Substitutions in a minibinder against a Streptomyces 2'-5' RNA ligase family protein

The target is a 2'-5' RNA ligase family protein from Streptomyces.

Target sequence: MVDHWDRTNWAPGTHAFYWLLTFSSMRLADHAQQCQDAIRHLAFDEISTESLHLAIGRIGPTDLSRTHIRSLADAVRRQRLPHRFPLSAIPLSASRGAVRYSVAPWTPVLALHAHPARASSTIGLPPMSASGYLRPHLGIAYCNRSLPASEVRAAIEPLRLLPAAPLFVDRVQIVEMRRADGAYHWQTVEEVSLQTA

Starting binder sequence: MSDFEDLKKNIPEIVKSLIEFLEENPKNKIVRKFVIEELEDMLKRSDNSEIKKLLIKALRIILKILKKRGFKESAKPAEKVIEKYLKRR

Predicted structure:
């Protein structure tokens, strides 16, 4: 595995705008904490259980005005959005730079991604970068050095037997995200609700 | 409708990713069920014969993986989906 922070092309103190899904479930937070405790000996940069997220995509320009952000959210609101839907967070896999849940099913997430993507086109922004729309995932820790992937796979192998954690998707958010000190820090700048049942 | 049409251009990559996901997680019952259900859902929603052929081929690959690894009960839903598609041709 490799240092996640060397791969991102982010300079410290820079920012980007993203569409994210966020989750406030205590069941997910407890499940993620259990997984983080079990791998703490790897000394990776843990993602706060209050900051667990699934990235839908990076919004093209890094210098969006408040007018552009509002227009983008409004363009999504004008579309016929899907109803709220459940997902499962399946423990765990090691990517090159992270330990993460795999998320299923994929079809509702990919369908949701199409709405922000269309909105960027509608208001004349560059194409949204899809940061995982083919394999939705939810990170719990970032790798912060070079080490054998076999060590990480051995550490996570017992956790792969745990039951999946439930997720519920009821909204999608635009966030301003910054990189600092082995973490992403972000604030929601717009929020768009999915349809109620 | 429009949701599936937006996904249509990416189906070959999605199929490859579903097969890889099963190969990475063959012992996980939720993953075995998920990959079959996703392929079946896409098959039901597609009206393109080339896409349907690709989806059936993917189900046959999934079936082979499940049988080789001894997950015969998980393979039965995939067999039924393939059989149903072939009867309607």
């Amino acid at each position: 595995m490799v240092d996640h922070w060397d791969r991102t092309n982010w300079a410290p103190g820079t920012h980007a705008f993203y569409w994210l899904l966020t989750f406030s479930s205590m069941r997910l937070a407890d499940h993620a904490q259990q997984c983080q405790d079990a791998i703490r000996h790897l000394a990776f940069d843990e993602i706060s259980t209050e900051s667990l997220h699934l990235a839908i995509g990076r919004i093209g320009p890094t210098d969006l005005s408040r007018t552009h952000i509002r227009s983008l959210a409004d363009a999504v609101r004008r579309q016929r959005l899907p109803h709220r839907f459940p997902l499962s967070a399946i423990p765990l896999s090691a990517s090159r730079g992270a330990v993460r849940y795999s998320v299923a099913p994929w079809t509702p997430v990919l369908a949701l991604h199409a709405h922000p993507a269309r909105a960027s086109s509608t208001i004349g922004l560059p194409p949204m970068s899809a940061s995982g729309y083919l394999r939705p995932h939810l990170g719990i820790a970032y790798c912060n050095r070079s080490l054998p992937a076999s060590e990480v796979r051995a550490a996570i192998e017992p956790l792969r037997l745990l039951p999946a954690a439930p997720l519920f998707v009821d909204r999608v958010q635009i966030v301003e995200m910054r990189r600092a000190d082995g973490a992403y820090h972000w604030q929601t700048v717009e929020e768009v609700s999915l349809q109620t049942a | 409708m429009s949701d599936f049409e937006d996904l249509k251009k990416n189906i070959p990559e999605i199929v490859k990713s579903l097969i890889e996901f099963l190969e990475e997680n063959p012992k996980n019952k939720i993953v075995r069920k998920f990959v079959i259900e996703e392929l079946e859902d896409m098959l039901k929603r597609s009206d393109n014969s080339e896409i349907k052929k690709l989806l059936i081929k993917a189900l046959r690959i999934i079936l082979k993986i499940l049988k080789k690894r001894g997950f015969k009960e998980s393979a039965k839903p995939a067999e039924k989906v393939i059989e149903k598609y072939l009867k309607r041709r």

All structures and binding effects described here come from computation, not from measurement.

The first mutant, Ser2Glu, is predicted to diminish binding. Neither side chain makes a lasting contact from this loop at the binder's N-terminus. Elsewhere, binder Ser17 loses its packing against target Arg135, and binder Glu38 its hydrogen bond to the backbone of target Trp106, though how the substitution causes this is unclear. The starting design remains the parent, on which the next mutant is built.

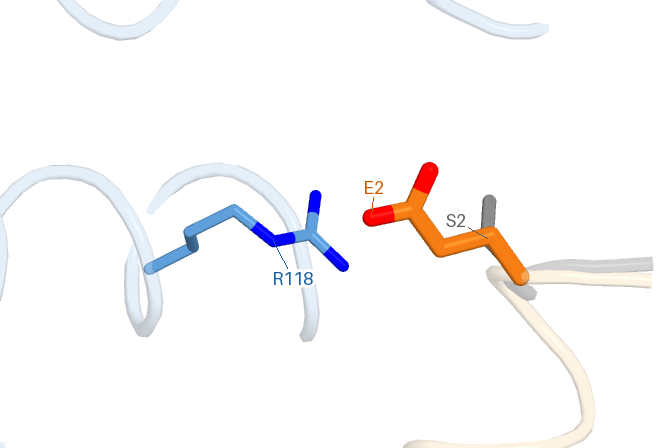
Ser2Glu is shown with target Arg118, with the old side chain in gray, the new one in orange and the target in blue. Dashes in these pictures mark polar contacts in a single prediction; the text counts only contacts that most of the models share.

Ile30Val with Met42Phe, both in the binder's second helix, is predicted to boost binding. Valine packs against target Ile90 as isoleucine did, while Phe42 grazes target Thr107, where methionine had no stable contact. Binder Ile14 also gains packing with target Leu134. Either substitution could be responsible, and both carry forward in the new parent.

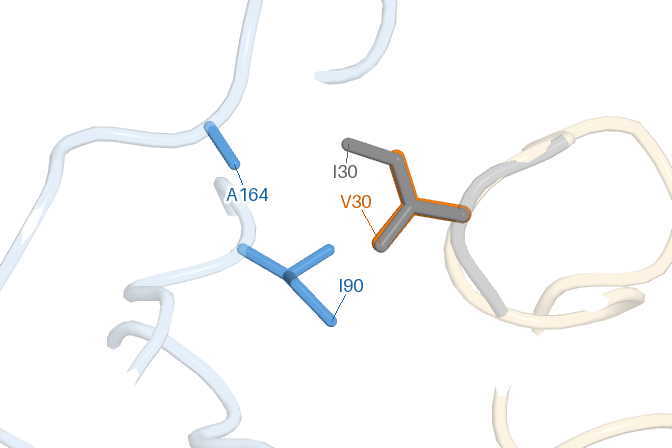
Ile30Val is shown with target Ile90 and Ala164.

Glu20His, in the first helix, is predicted to diminish binding sharply. Glu20 only brushes target Arg135, yet the mutant has no reliable placement on the target. Losing a negative charge near arginine may matter, but so light a contact hardly explains the size of the effect. The parent is kept.

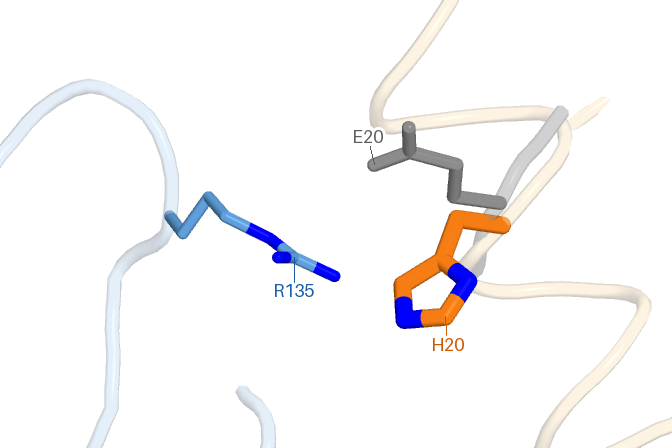
Glu20His is shown with target Arg135.

Pairing Leu7Asn with Asp41Ser is predicted to diminish binding greatly, and no convincing complex emerges. In the parent, Leu7 on the first helix packs against target Leu110, whereas Asp41 on the second just reaches target Thr107. Polar asparagine is a poor partner for leucine, making it the likelier cause, although the pair cannot be separated.

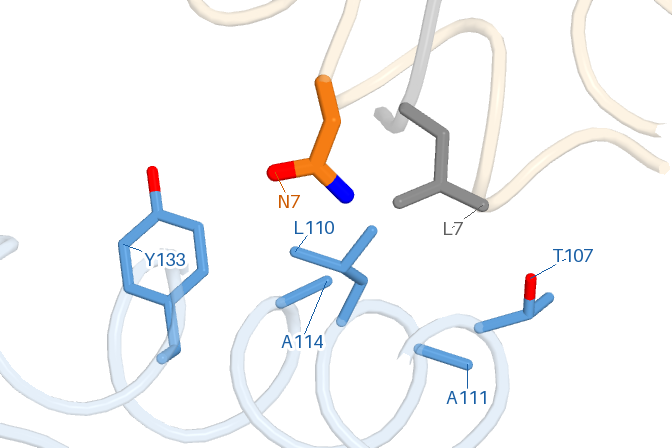
Leu7Asn is shown with target Thr107, Leu110, Ala111, Ala114 and Tyr133.

The mutant carrying Met1Ile and Phe42Leu is predicted to diminish binding substantially. Position 1 has no persistent contact either way, and Leu42 grazes target Thr107 much as phenylalanine does. Packing disappears elsewhere, between binder Asp3 and target Ala111 and between binder Ile14 and target Leu134. The substituted residues' own contacts do not account for the drop.

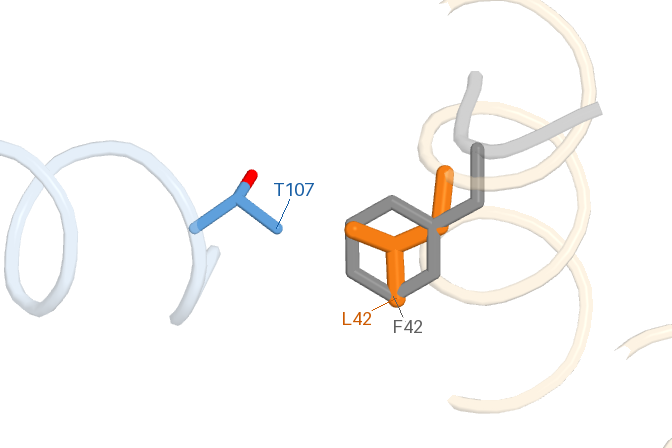
Phe42Leu is shown with target Thr107.

Asn28Gln and Phe34Asp together are predicted to diminish binding severely, leaving the binder's placement uncertain. Asn28, in the loop between the first two helices, lies lightly against target Ile90 and Arg160. Phe34, on the second helix, covers target Ala104, Pro105 and Trp106. Burying a charge against that nonpolar patch is probably costlier than lengthening an amide at the edge.

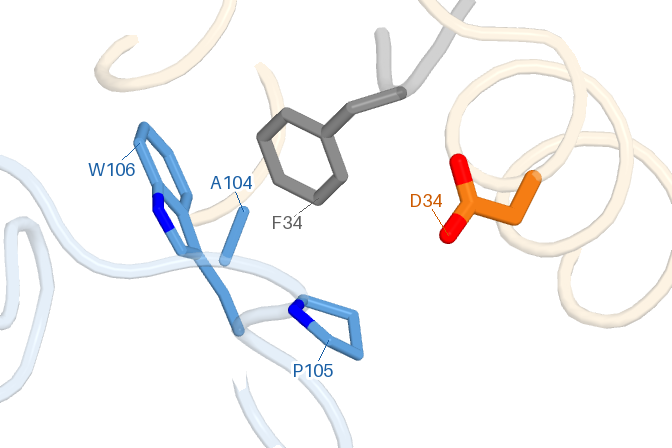
Phe34Asp, laid onto the parent's pose, is shown with target Ala104, Pro105 and Trp106.

Phe21Asp combined with Phe42Asn is predicted to diminish binding greatly, with no dependable bound arrangement. The parent's Phe21 reaches from the first helix to pack against target Ser102, Trp106 and Arg135, while Phe42 only skims Thr107. Aspartate might seem to suit the arginine, but it cannot replace a broad ring against tryptophan. Either lost ring may contribute.

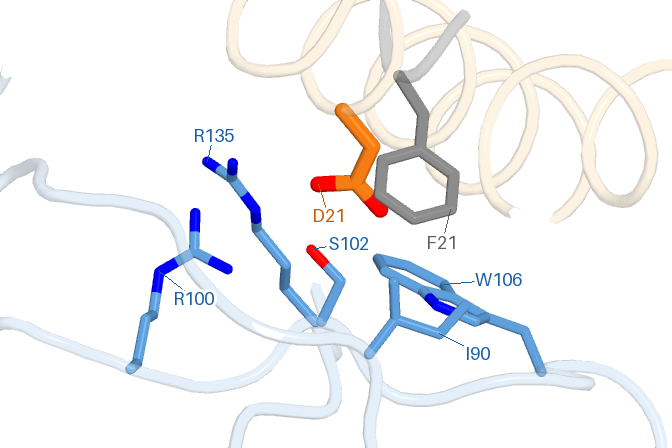
Phe21Asp is shown with target Ile90, Arg100, Ser102, Trp106 and Arg135.

Asn28Met with Glu38Leu is predicted to leave binding about the same. Met28 packs against target Ile90 and Ala164, a fuller contact than asparagine makes. On the second helix, Leu38 still packs against target Thr107 but gives up glutamate's hydrogen bonds to that residue and to the Trp106 backbone. Binder Phe21 gains target Ala104, while binder Asp6, Asn25 and Val31 lose contact with target Ala114, Arg160 and Ile90, respectively. Gains and losses may cancel, and the parent is unchanged.

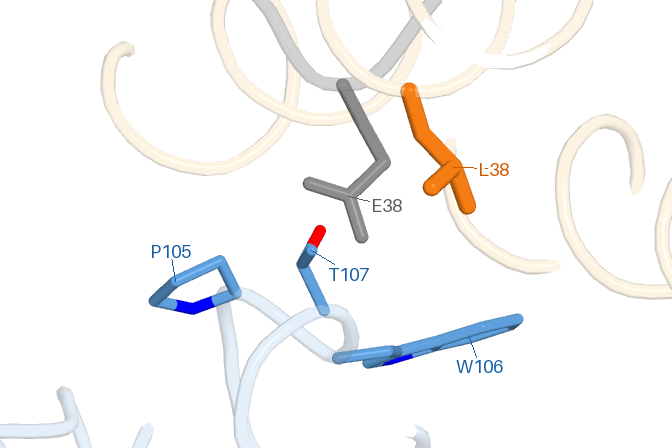
Glu38Leu is shown with target Pro105, Trp106 and Thr107.

Asp3Thr plus Leu7Ser is predicted to diminish binding steeply, and the model cannot place the binder with confidence. In the parent, Asp3 in the N-terminal loop rests on target Ala111, and Leu7 on target Leu110. Both mutants with a polar residue at position 7 fare badly, suggesting a need for hydrophobic packing, though each carries another substitution.

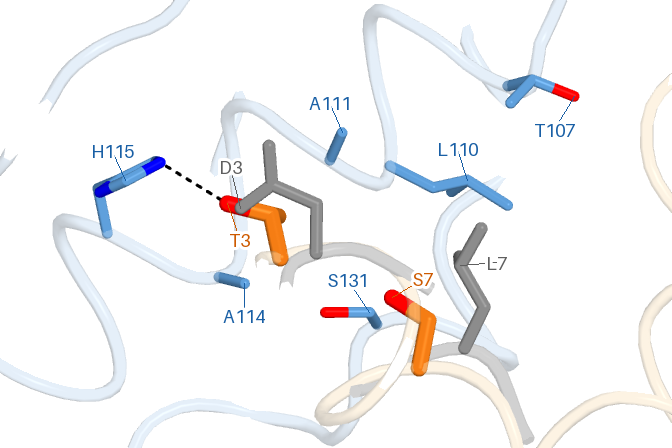
Asp3Thr and Leu7Ser are shown with target Thr107, Leu110, Ala111, Ala114, His115 and Ser131.

Phe21Trp is predicted to diminish binding. The larger ring keeps phenylalanine's partners, adds packing with target Ile90 and Ala104, and hydrogen bonds to target Ser102. However, binder Phe34 loses its contact with target Trp106. The extra bulk may disturb how the two helices share this surface, so a residue that touches more need not improve the whole interface.

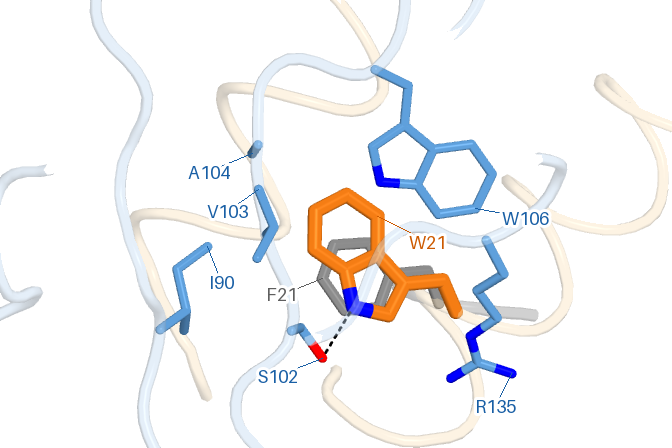
Phe21Trp is shown with target Ile90, Ser102, Val103, Ala104, Trp106 and Arg135.

Glu13Asp alongside Glu38Lys is predicted to diminish binding drastically, with no trustworthy complex. The parent's Glu13 packs from the first helix against target Leu134, which aspartate may be too short to reach. Glu38 hydrogen bonds to the backbone of target Trp106 and Thr107, and lysine cannot accept such bonds. Neither can leucine, which was tolerated alongside Met28, so the positive charge or the change at position 13 may add to the damage.

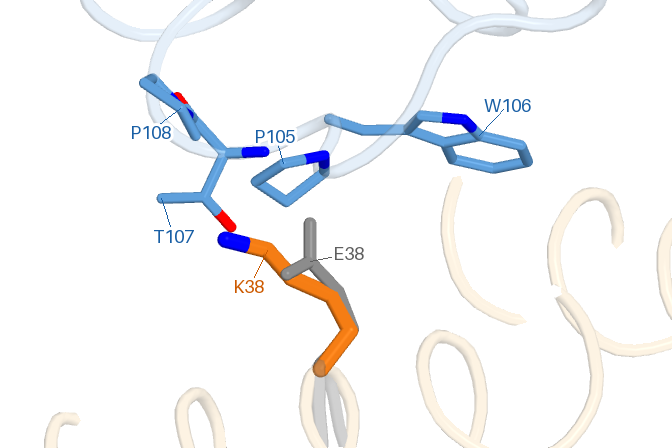
Glu38Lys, laid onto the parent's pose, is shown with target Pro105, Trp106, Thr107 and Pro108.

Ile14Pro is predicted to diminish binding greatly, and no well-defined placement remains. Ile14 sits within the first helix and packs against target Leu134. Proline lacks the backbone NH that a helix needs, so it probably distorts this stretch of the binder as well as removing a hydrophobic contact.

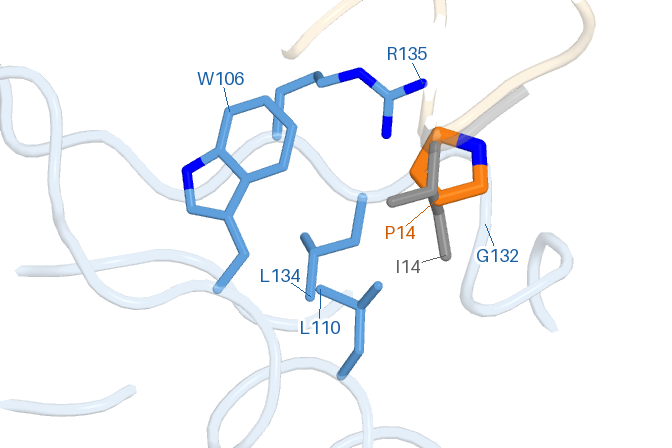
Ile14Pro is shown with target Trp106, Leu110, Gly132, Leu134 and Arg135.

Phe21Tyr is predicted to diminish binding sharply. Tyrosine still packs against target Ser102 and Trp106 and forms a hydrogen bond to Ser102, but no longer packs against Arg135. Binder Phe42 settles more fully on target Thr107. As with tryptophan, a new hydrogen bond brings no net benefit, perhaps because this site fits a plain phenyl ring with little room for additions.

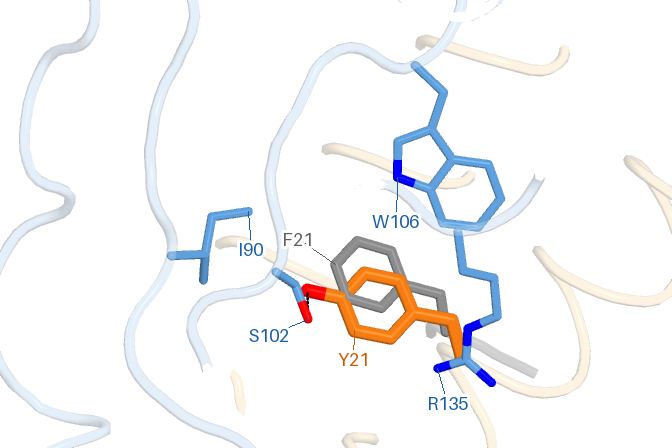
Phe21Tyr is shown with target Ile90, Ser102, Trp106 and Arg135.

Phe34Leu is predicted to diminish binding severely, leaving no credible bound arrangement. Leucine is hydrophobic too, but probably cannot cover target Ala104, Pro105 and Trp106 as the flat ring does. With no accompanying substitution, this mutant shows that hydrophobic character alone is not enough here in the model.

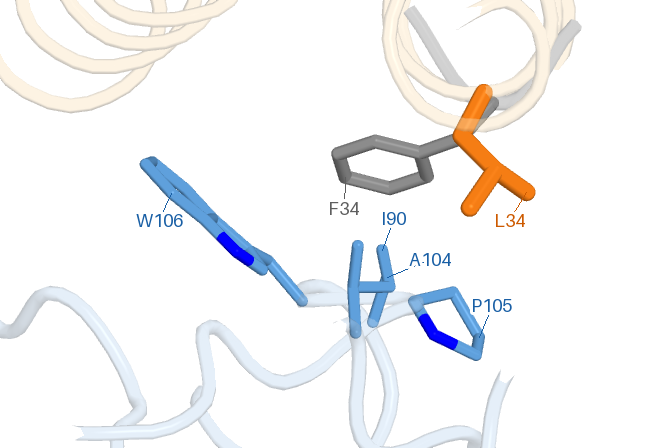
Phe34Leu is shown with target Ile90, Ala104, Pro105 and Trp106.

Combining Asp3Ile with Phe21Tyr is predicted to diminish binding greatly. Ile3 keeps aspartate's contact with target Ala111 and extends to Ala114 and His115. Tyr21 packs against target Ser102 and Trp106, this time without the hydrogen bond, and again misses Arg135. Tyrosine alone incurs a large penalty, and the broader packing at position 3 does not rescue it.

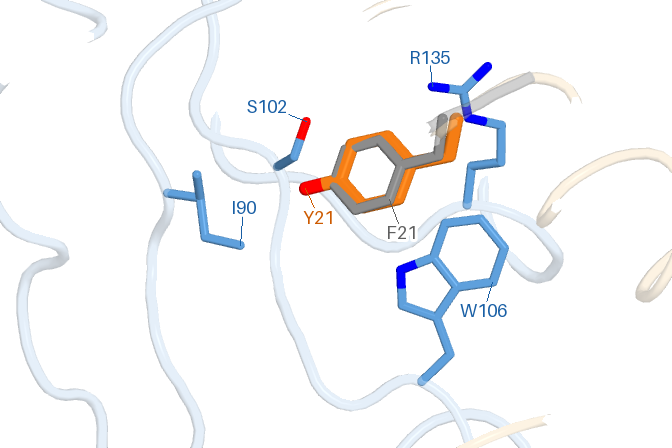
Phe21Tyr is shown with target Ile90, Ser102, Trp106 and Arg135.

Ser17Ile together with Asn25Tyr is predicted to diminish binding. On the first helix, Ile17 adds target Leu134 and Arg135 to serine's contact with Trp106. In the following loop, Tyr25 abandons asparagine's hydrogen bond to target Arg160. It instead packs against target Ile90, Pro91, Leu92 and Ser102, and hydrogen bonds to Ser102 and the backbone of Leu92 and Ser93. Binder Glu24 gains a salt bridge to Arg160, but binder Val30 leaves Ile90 and binder Glu38 loses its bond to the Trp106 backbone. The added bulk may pull the second helix out of position.

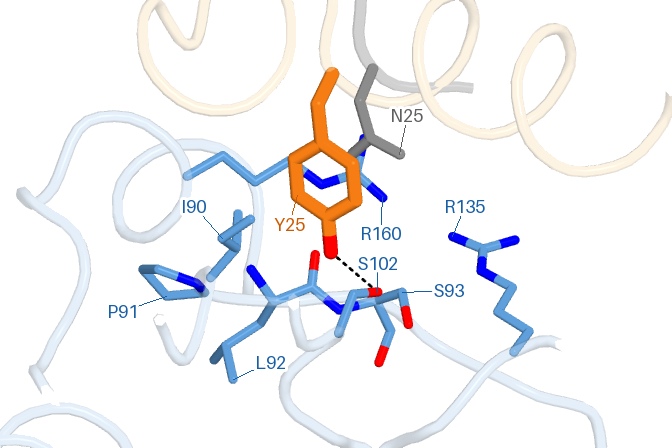
Asn25Tyr is shown with target Ile90, Pro91, Leu92, Ser93, Ser102, Arg135 and Arg160.

Glu38Asp is predicted to boost binding greatly. Aspartate retains the hydrogen bonds to target Thr107 and to the backbone of Trp106 and Thr107, and its packing spreads from Thr107 to Pro105 and Trp106. A target helix begins here, and exposed backbone NH groups at a helix start suit a carboxylate. The shorter, less flexible side chain may hold that group in place while letting the binder sit closer. Binder Phe4, Phe21 and Asp41 gain packing with target Ala111, Ala104 and Thr107, respectively, although binder Asp6, Glu13 and Phe34 lose it with Ala114, Leu134 and Trp106. This mutant becomes the parent.

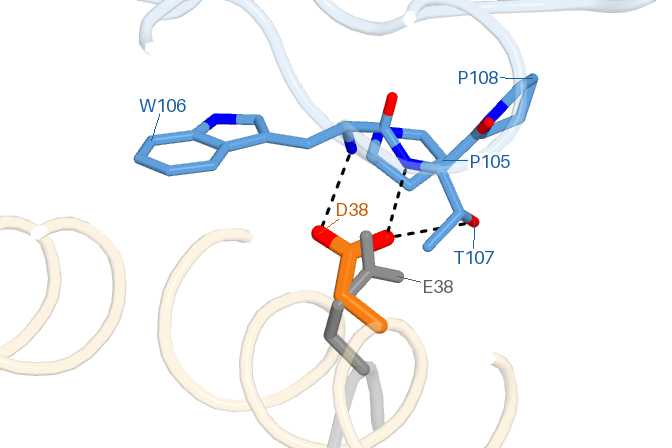
Glu38Asp is shown with target Pro105, Trp106, Thr107 and Pro108.

The best design overall carries Ile30Val, Glu38Asp and Met42Phe. Its interface is modelled with confidence, and it is predicted to bind far better than the starting design.

Final binder sequence: MSDFEDLKKNIPEIVKSLIEFLEENPKNKVVRKFVIEDLEDFLKRSDNSEIKKLLIKALRIILKILKKRGFKESAKPAEKVIEKYLKRR

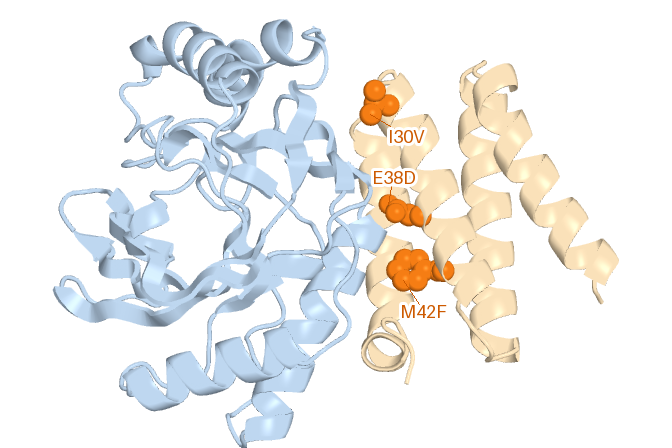
The final complex is shown with the target in pale blue, the binder in pale orange and the side chains that differ from the start as orange spheres.

The predictions favor a binder that surrounds target Trp106 and its neighbors with closely fitted side chains. Binder Phe21 covers target Ser102, Ala104 and Trp106, and binder Phe34 covers Ala104 and Pro105, with phenylalanine preferred over every alternative tried at both positions. Hydrophobic binder residues Leu7, Ile14 and Leu18 meet target Leu110 and Trp106, while Val30 and Val31 meet Ile90. The clearest gain comes from a short acidic side chain at binder position 38, bonded to the start of the target helix, where binder Asp41 and Phe42 also contact Thr107.

At the edges, binder Asp6 and Glu24 form salt bridges with target Arg118 and Arg135, and binder Asn25 hydrogen bonds to Arg160, though none of these is tested alone. The predictions argue against proline at position 14, histidine at 20, larger rings at 21 and leucine at 34. With less certainty, since these came in pairs, they also disfavor polar residues at 7, aspartate at 21 or 34 and lysine at 38. Above all, they favor preserving the fit around target Trp106 and Thr107 over adding contacts with bulkier side chains.